# Fitting a nanobody to a DUF3052 protein

A glutamine on a helix was the focal point of this site, forming hydrogen bonds with the nanobody's backbone. It belonged to the target, a DUF3052 domain-containing protein from Bacteroidota. However believable they look, all structures and binding effects here were computed, not measured.

Target sequence: MDNILKKLRYGEQERIAVLNAPEDFHDRITGLLPDVQIDTEVNARYLYEFMIAFTPGSADVEKLGPACIQNLSDDGKLWLAYPKGSSRRYKTDINRDRGWETVEETGFRRVSQVAIDDDWSALRFRNTKHIKSAKQNN

Starting nanobody: QLQLVESGGGLVQAGGSMRLSCAASGSGTFIASGWHRQAPGKQRELVAAIVKKYTYYDDSVKGRFTISRDNTKNTVYLQMNSLKVEDTAVYYCARLSDVDSKWQLYWGQGTQVTVSS

The predicted pose of the binder on its target:
Amino acid sequence: MDNILKKLRYGEQERIAVLNAPEDFHDRITGLLPDVQIDTEVNARYLYEFMIAFTPGSADVEKLGPACIQNLSDDGKLWLAYPKGSSRRYKTDINRDRGWETVEETGFRRVSQVAIDDDWSALRFRNTKHIKSAKQNN
Amino acid sequence: QLQLVESGGGLVQAGGSMRLSCAASGSGTFIASGWHRQAPGKQRELVAAIVKKYTYYDDSVKGRFTISRDNTKNTVYLQMNSLKVEDTAVYYCARLSDVDSKWQLYWGQGTQVTVSS
Repeated sequence: MDNILKKLRYGEQERIAVLNAPEDFHDRITGLLPDVQIDTEVNARYLYEFMIAFTPGSADVEKLGPACIQNLSDDGKLWLAYPKGSSRRYKTDINRDRGWETVEETGFRRVSQVAIDDDWSALRFRNTKHIKSAKQNN
Repeated sequence: QLQLVESGGGLVQAGGSMRLSCAASGSGTFIASGWHRQAPGKQRELVAAIVKKYTYYDDSVKGRFTISRDNTKNTVYLQMNSLKVEDTAVYYCARLSDVDSKWQLYWGQGTQVTVSS
């Protein structure tokens, strides 16, 4: 059993967006979710509760960030996947800590990171209105 | 009560320019705004989006179209330059608003843009 769905916090959504994904990732998700509608392009009339977009560089973050947000549901899960520093297949100008201004300056904050495979990690972004201060809860 | 009203469409020759406007009537704060288009027999597609200062453009319009916003008029614009016949479509403004702690997507009525050769 592949636990990628648990890592990405998939919650039984019937329709999700998987944008700009490598073919092997798209095939992996399609095989794990045979009854889920998987859109590879944003449907204009739908607000997604789960989106993952592959952003190999800062230009892709700038392109796909606003496009995803336009059709993201309130507190919908937004994942942006980026190449790992250890990847031998992909060079990038972004990493876990930098390159996310397009998303973060719109009111989102990085809240978690997961490894997808040898080449890709993903960051989850959440609207700050849903984030409580950790200082009081620690 | 929040309504979006589009204007600025019409007929234009190829190579020409046109500006679409999308004004909000009523109070609203918008998380994101975008322009979509739908040609006959095709699905509605996102053409451009703006979130704060950040913009997205579909590859077919990048360099020719510019999305912008005037918050004092609560209006979003699409400046379309170097128009091509294939840009012919009904253009829809869509704006995502946070209403009572729920995000809701609002649509304009659509405005026809026709580009003649």

Numbering runs sequentially along each chain, without an antibody scheme. The glutamine was target Gln70. The binder's CDR1 loop lay beside it, CDR2 reached across to target Glu105 and Thr106, and CDR3 met the loops carrying target Leu47, Asp74 and Lys129. Each candidate was made from, and ranked against, the best design so far, called the reference.

1. Model output for Y56E indicated impaired binding. In CDR2, binder Tyr56 had rested against target Lys63 and Ala67, while the candidate gave no reliable pose. Glutamate might seem a natural partner for lysine, but the ring's broad contact was probably worth more than a charge. The starting design remained the reference.

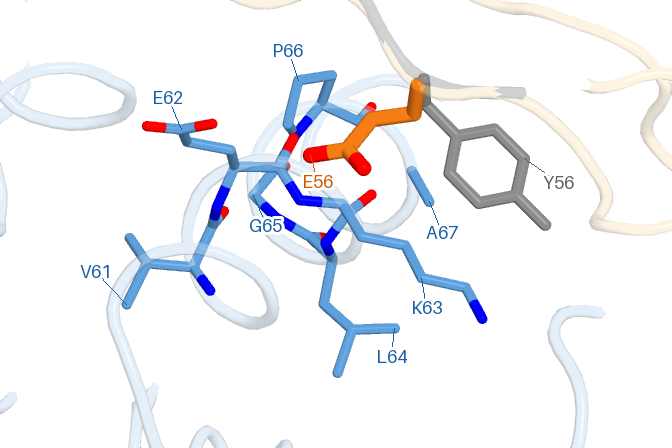
Y56E laid onto the reference pose near target Lys63 and Ala67, with the old side chain gray, the new one orange and target residues blue. The close-ups each come from a single predicted structure, whose polar contacts are dashed; only those that persist from model to model count as bonds in the text.

2. On this prediction, V51A made binding weaker. Binder Val51, also in CDR2, had nestled among target Pro66, Ile69 and Thr106. The candidate could not be placed confidently, but alanine was probably too short to fill this largely nonpolar patch. Valine stayed.

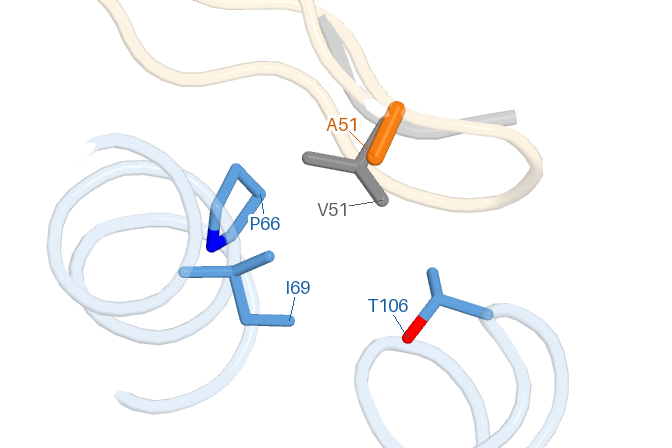
V51A laid onto the reference pose beside target Pro66, Ile69 and Thr106.

3. With S101N, the modelled complex seemed more tightly bound. Binder Ser101 in CDR3 had only grazed target Asp74 and Lys129, and asparagine did the same, so the contacts did not explain the gain. This candidate became the reference.

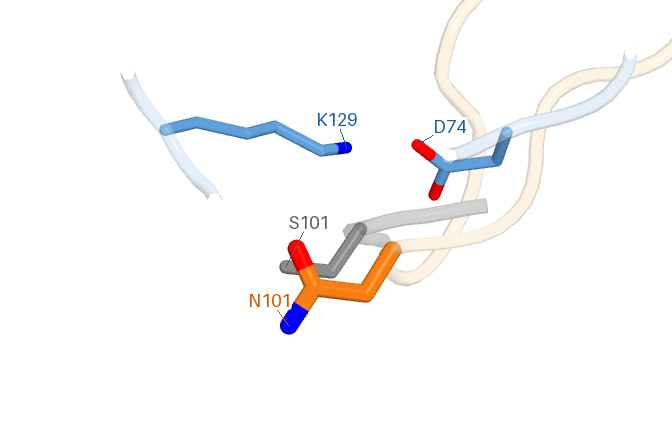
S101N near target Asp74 and Lys129.

4. S33Y was a predicted loss for binding. Binder Ser33 in CDR1 had hydrogen-bonded to target Gln70 through its backbone. Tyrosine has the same backbone atoms, so its bulk was the likelier problem, although there was no dependable pose to confirm that. Serine was retained.

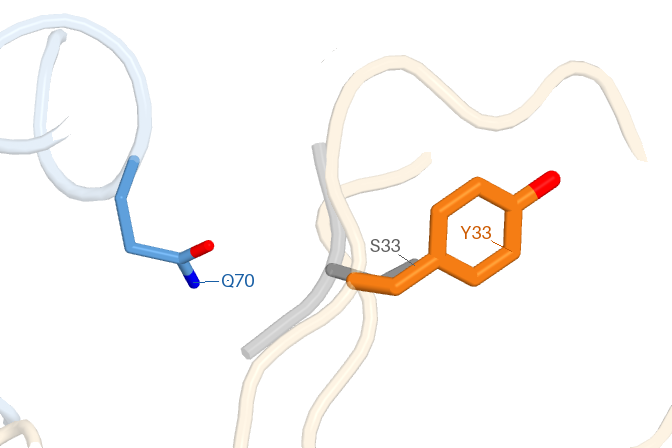
S33Y beside target Gln70.

5. Had W103A been adopted, the target was expected to be held far more weakly. In the reference, binder Trp103 in CDR3 lay along target Leu72, Ser73 and Asp74 and hydrogen-bonded to Asp74. Alanine removed both the large ring and its hydrogen-bond donor, which may be why no convincing complex emerged.

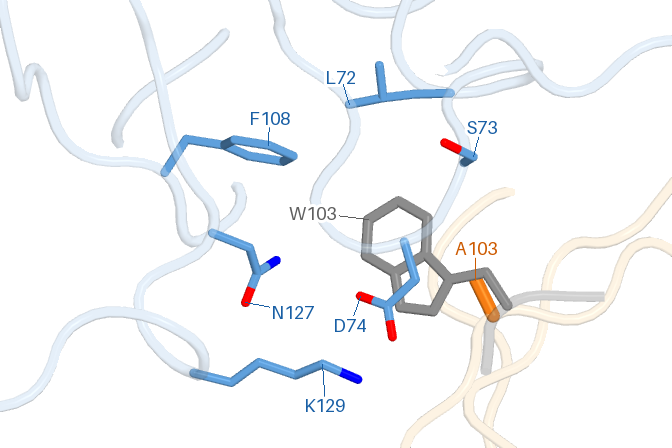
W103A laid onto the reference pose near target Leu72, Ser73 and Asp74.

6. What W103T did, basically, was sharply reduce predicted binding. The candidate's placement was uncertain. Threonine can donate a hydrogen bond, but it presumably could not span target Leu72 through Asp74 as the binder's tryptophan had. The mutation was dropped.

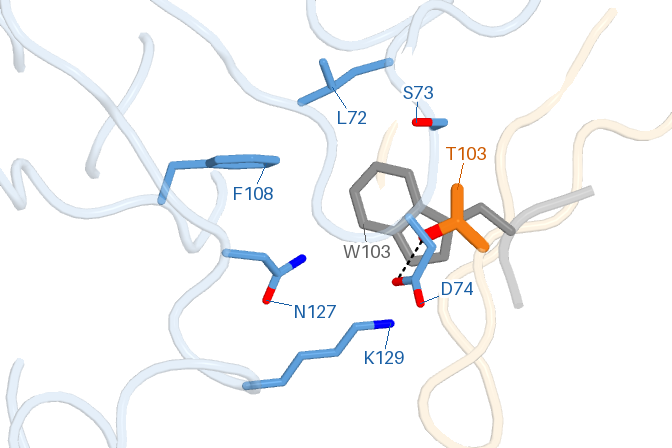
W103T with target Leu72, Ser73, Asp74 and Phe108.

7. For S33E, the model reported severely impaired binding. Binder Ser33 had held its backbone close to target Gln70, and the candidate had no trustworthy pose. Glutamate, like tyrosine, may have been too large, with the added cost of pulling a charge away from water. The reference was unchanged.

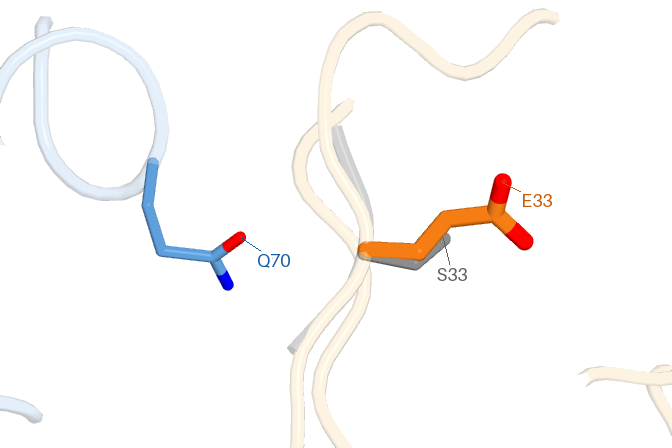
S33E laid onto the reference pose beside target Gln70.

8. As predicted here, L105P made binding much weaker. Binder Leu105 in CDR3 had made a hydrophobic contact with target Leu47, whereas the candidate found no settled position. Proline has less reach and restricts the backbone, so it may have disturbed both the contact and the loop. It was not kept.

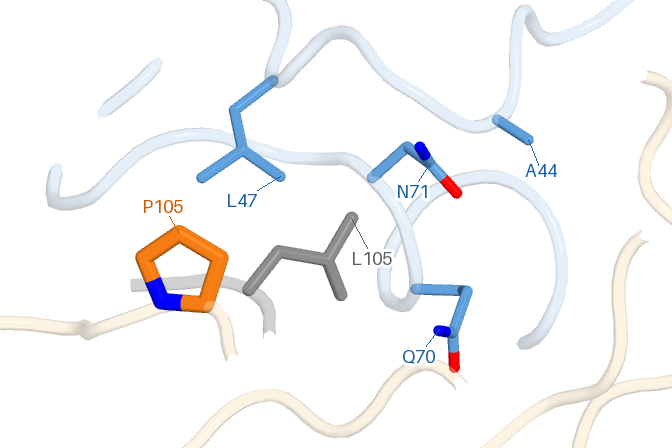
L105P near target Ala44, Leu47, Gln70 and Asn71.

9. With L105S, the computed complex seemed far more loosely bound, and its geometry was uncertain. Serine lacks proline's backbone constraint, which suggested that losing the binder's nonpolar contact with target Leu47 was costly in itself. Leucine stayed.

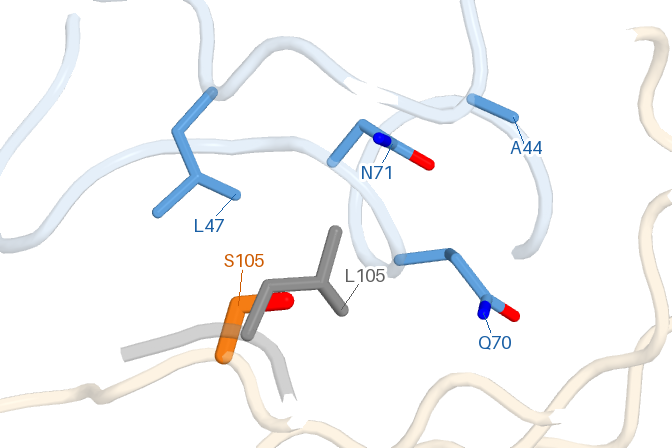
L105S near target Ala44, Leu47, Gln70 and Asn71.

10. D98I was a large loss for predicted binding. Binder Asp98 in CDR3 had formed a salt bridge with target Lys129 while sitting near the like charge of target Asp74. Isoleucine offered neither attraction nor repulsion and yielded no reliable pose. The salt bridge apparently outweighed the unfavorable neighbor, and aspartate was retained.

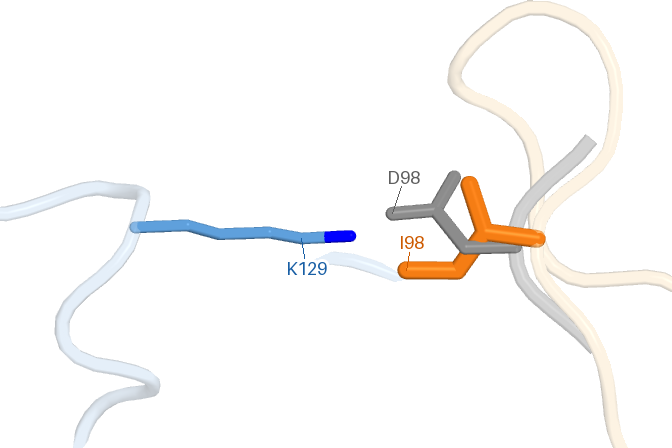
D98I beside target Lys129.

11. Adopting L105F would, by this prediction, have left the target held much more weakly. Phenylalanine kept binder position 105 hydrophobic, yet the candidate could not be positioned with confidence. The space beside target Leu47 probably suited leucine's branched shape better than a large, flat ring. The reference stood.

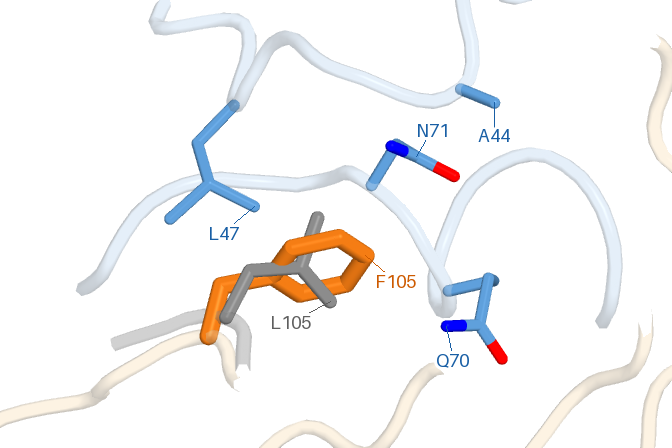
L105F near target Ala44, Leu47, Gln70 and Asn71.

12. In essence, A49I greatly boosted predicted binding. Binder Ala49 in CDR2 had only brushed target Pro66 and Gln70, but isoleucine sat against Pro66 and Ala67, probably filling a nonpolar gap. Elsewhere, binder Leu105 gained contact with target Arg45. Binder Ser33 lost its hydrogen bond to target Gln70, and the binder's framework residues Arg44 and Leu46 lost touch with target Ala44 and Ala67, respectively. This candidate, carrying A49I/S101N, became the reference.

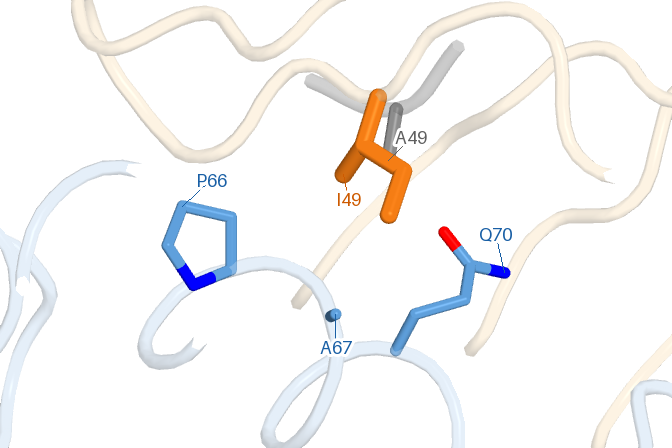
A49I beside target Pro66, Ala67 and Gln70.

13. Model output for V51T showed badly impaired binding, with no credible pose. Threonine is nearly valine's shape but trades a methyl for a hydroxyl. Together with the alanine result, this suggested that the patch formed by target Pro66, Ile69 and Thr106 needed both bulk and nonpolar character. Binder Val51 stayed.

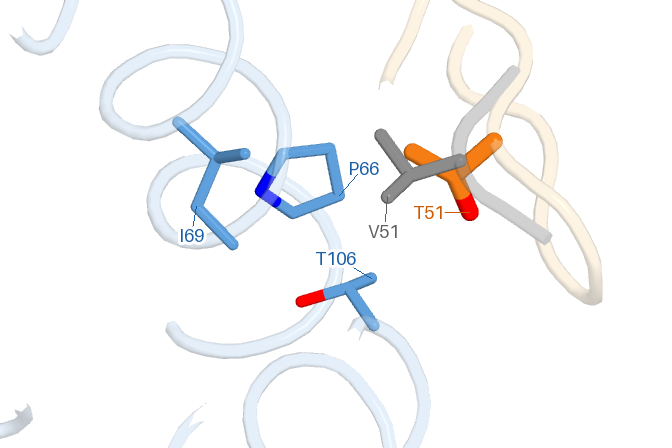
V51T beside target Pro66, Ile69 and Thr106.

14. On this prediction, A32L made binding far weaker. Binder Ala32 in CDR1 had touched target Gln70, and leucine reached Pro66 as well. Binder His36 gained a hydrogen bond to target Gln70, and binder Trp103 met target Ile69. In CDR2, however, Lys52 shifted from target Thr106 to Glu105, while binder Tyr54 lost its Glu105 hydrogen bond and Thr106 contact. The extra bulk may have pushed that loop out of position. Alanine was kept.

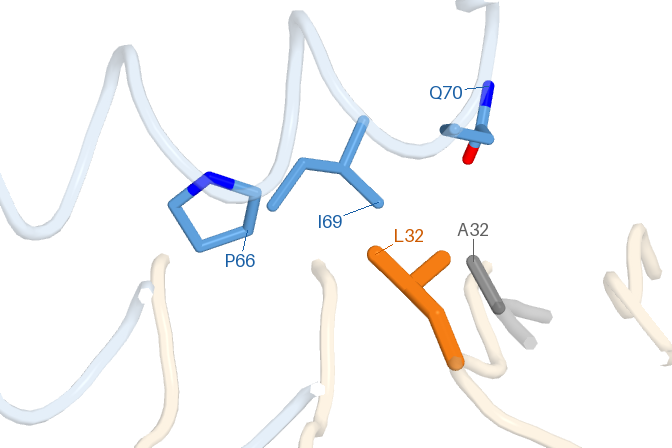
A32L beside target Pro66, Ile69 and Gln70.

15. With W103Y, the modelled complex seemed more loosely bound. Binder Trp103 by then covered target Leu72, Ser73, Asp74, Phe108 and Asn127, of which tyrosine retained only Ser73 and Asp74. CDR2 also adjusted: binder Val51 lost target Pro66, and binder Tyr54 exchanged its hydrogen bond to target Glu105 for one to the Glu62 backbone. The smaller ring appeared to be only a partial substitute, and tryptophan stayed.

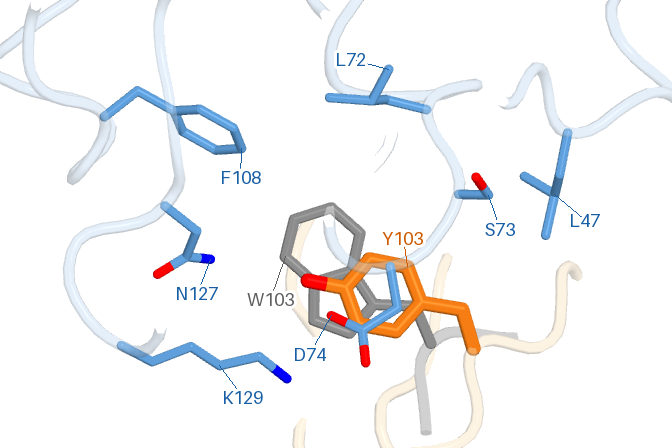
W103Y with target Leu72, Ser73, Asp74, Phe108 and Asn127.

16. I49V was roughly binding-neutral in the prediction. Binder Ile49 had contacted target Pro66 and Ala67, while valine contacted Pro66 and Gln70. Either branched hydrophobic side chain seemed sufficient to engage the proline. With no clear gain, the reference kept isoleucine.

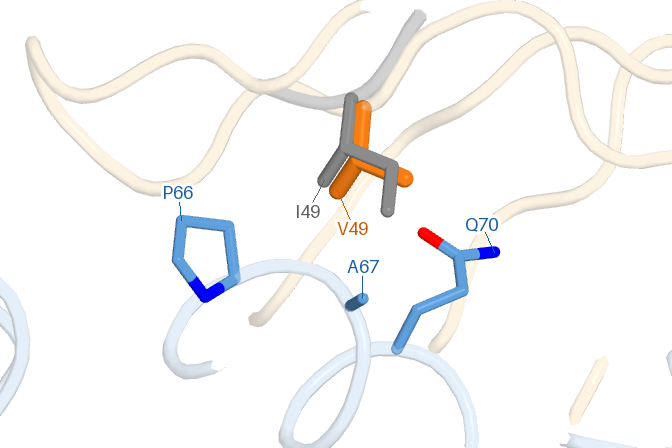
I49V beside target Pro66, Ala67 and Gln70.

17. Had A32S been adopted, the predicted hold on the target would have been weaker. Binder Ala32 had sat against target Gln70, whereas serine only skimmed Ile69 and Gln70. Taken with leucine, this suggested a position suited to something both small and nonpolar.

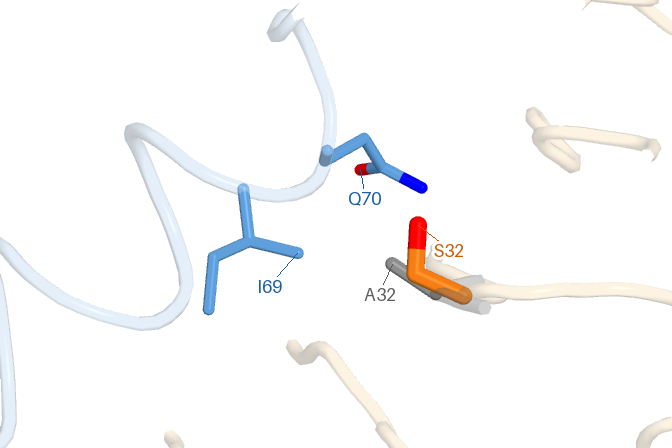
A32S beside target Ile69 and Gln70.

18. What Y54T did, basically, was boost predicted binding. Binder Tyr54 in CDR2 had contacted target Thr102, Glu105 and Thr106, with a hydrogen bond to Glu105. Threonine gave up Glu105, kept the other contacts and hydrogen-bonded to the Thr102 backbone. Binder Lys52 also reached target Gly107, perhaps because the shorter side chain let the loop settle closer. The mutation was kept.

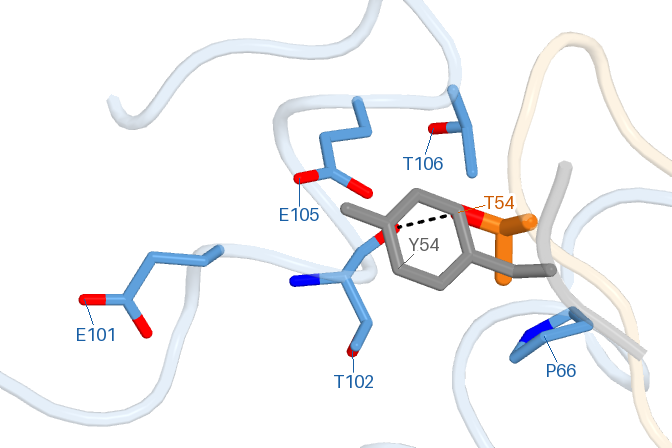
Y54T near target Thr102, Glu105 and Thr106.

The best design overall carried A49I/Y54T/S101N. It ranked far above the start in predicted binding, and its interface was modelled with confidence.

Final nanobody: QLQLVESGGGLVQAGGSMRLSCAASGSGTFIASGWHRQAPGKQRELVAIIVKKTTYYDDSVKGRFTISRDNTKNTVYLQMNSLKVEDTAVYYCARLSDVDNKWQLYWGQGTQVTVSS

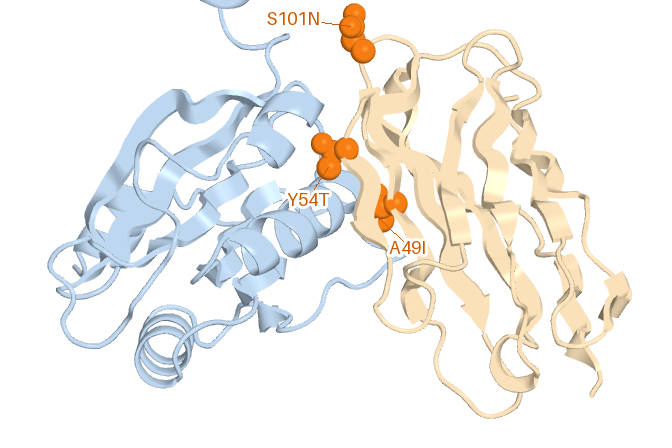
The final complex, with the target pale blue, the binder pale orange and the A49I/Y54T/S101N side chains as orange spheres.

The predictions favored a binder that met the helix carrying target Pro66 and Gln70 with closely fitted nonpolar side chains: isoleucine or valine at binder position 49, valine at 51 and a small alanine at 32, flanked by the ring of Tyr56. Against target Thr102 and Thr106, they preferred a compact, hydrogen-bonding threonine at binder position 54. In CDR3, they favored Trp103 spread over target Leu72 through Asp74, Leu105 against target Leu47, and Asp98 paired with target Lys129. Binder Asn101 helped for reasons that remained unclear.

The changes to avoid in the binder, on the same predictions, were added bulk at 32 or 33, hydroxyls at 32 or 51, smaller side chains at 51 or 103, glutamate at 56 and loss of the charge at 98. At position 105, where even phenylalanine fared badly, shape appeared to matter alongside hydrophobicity.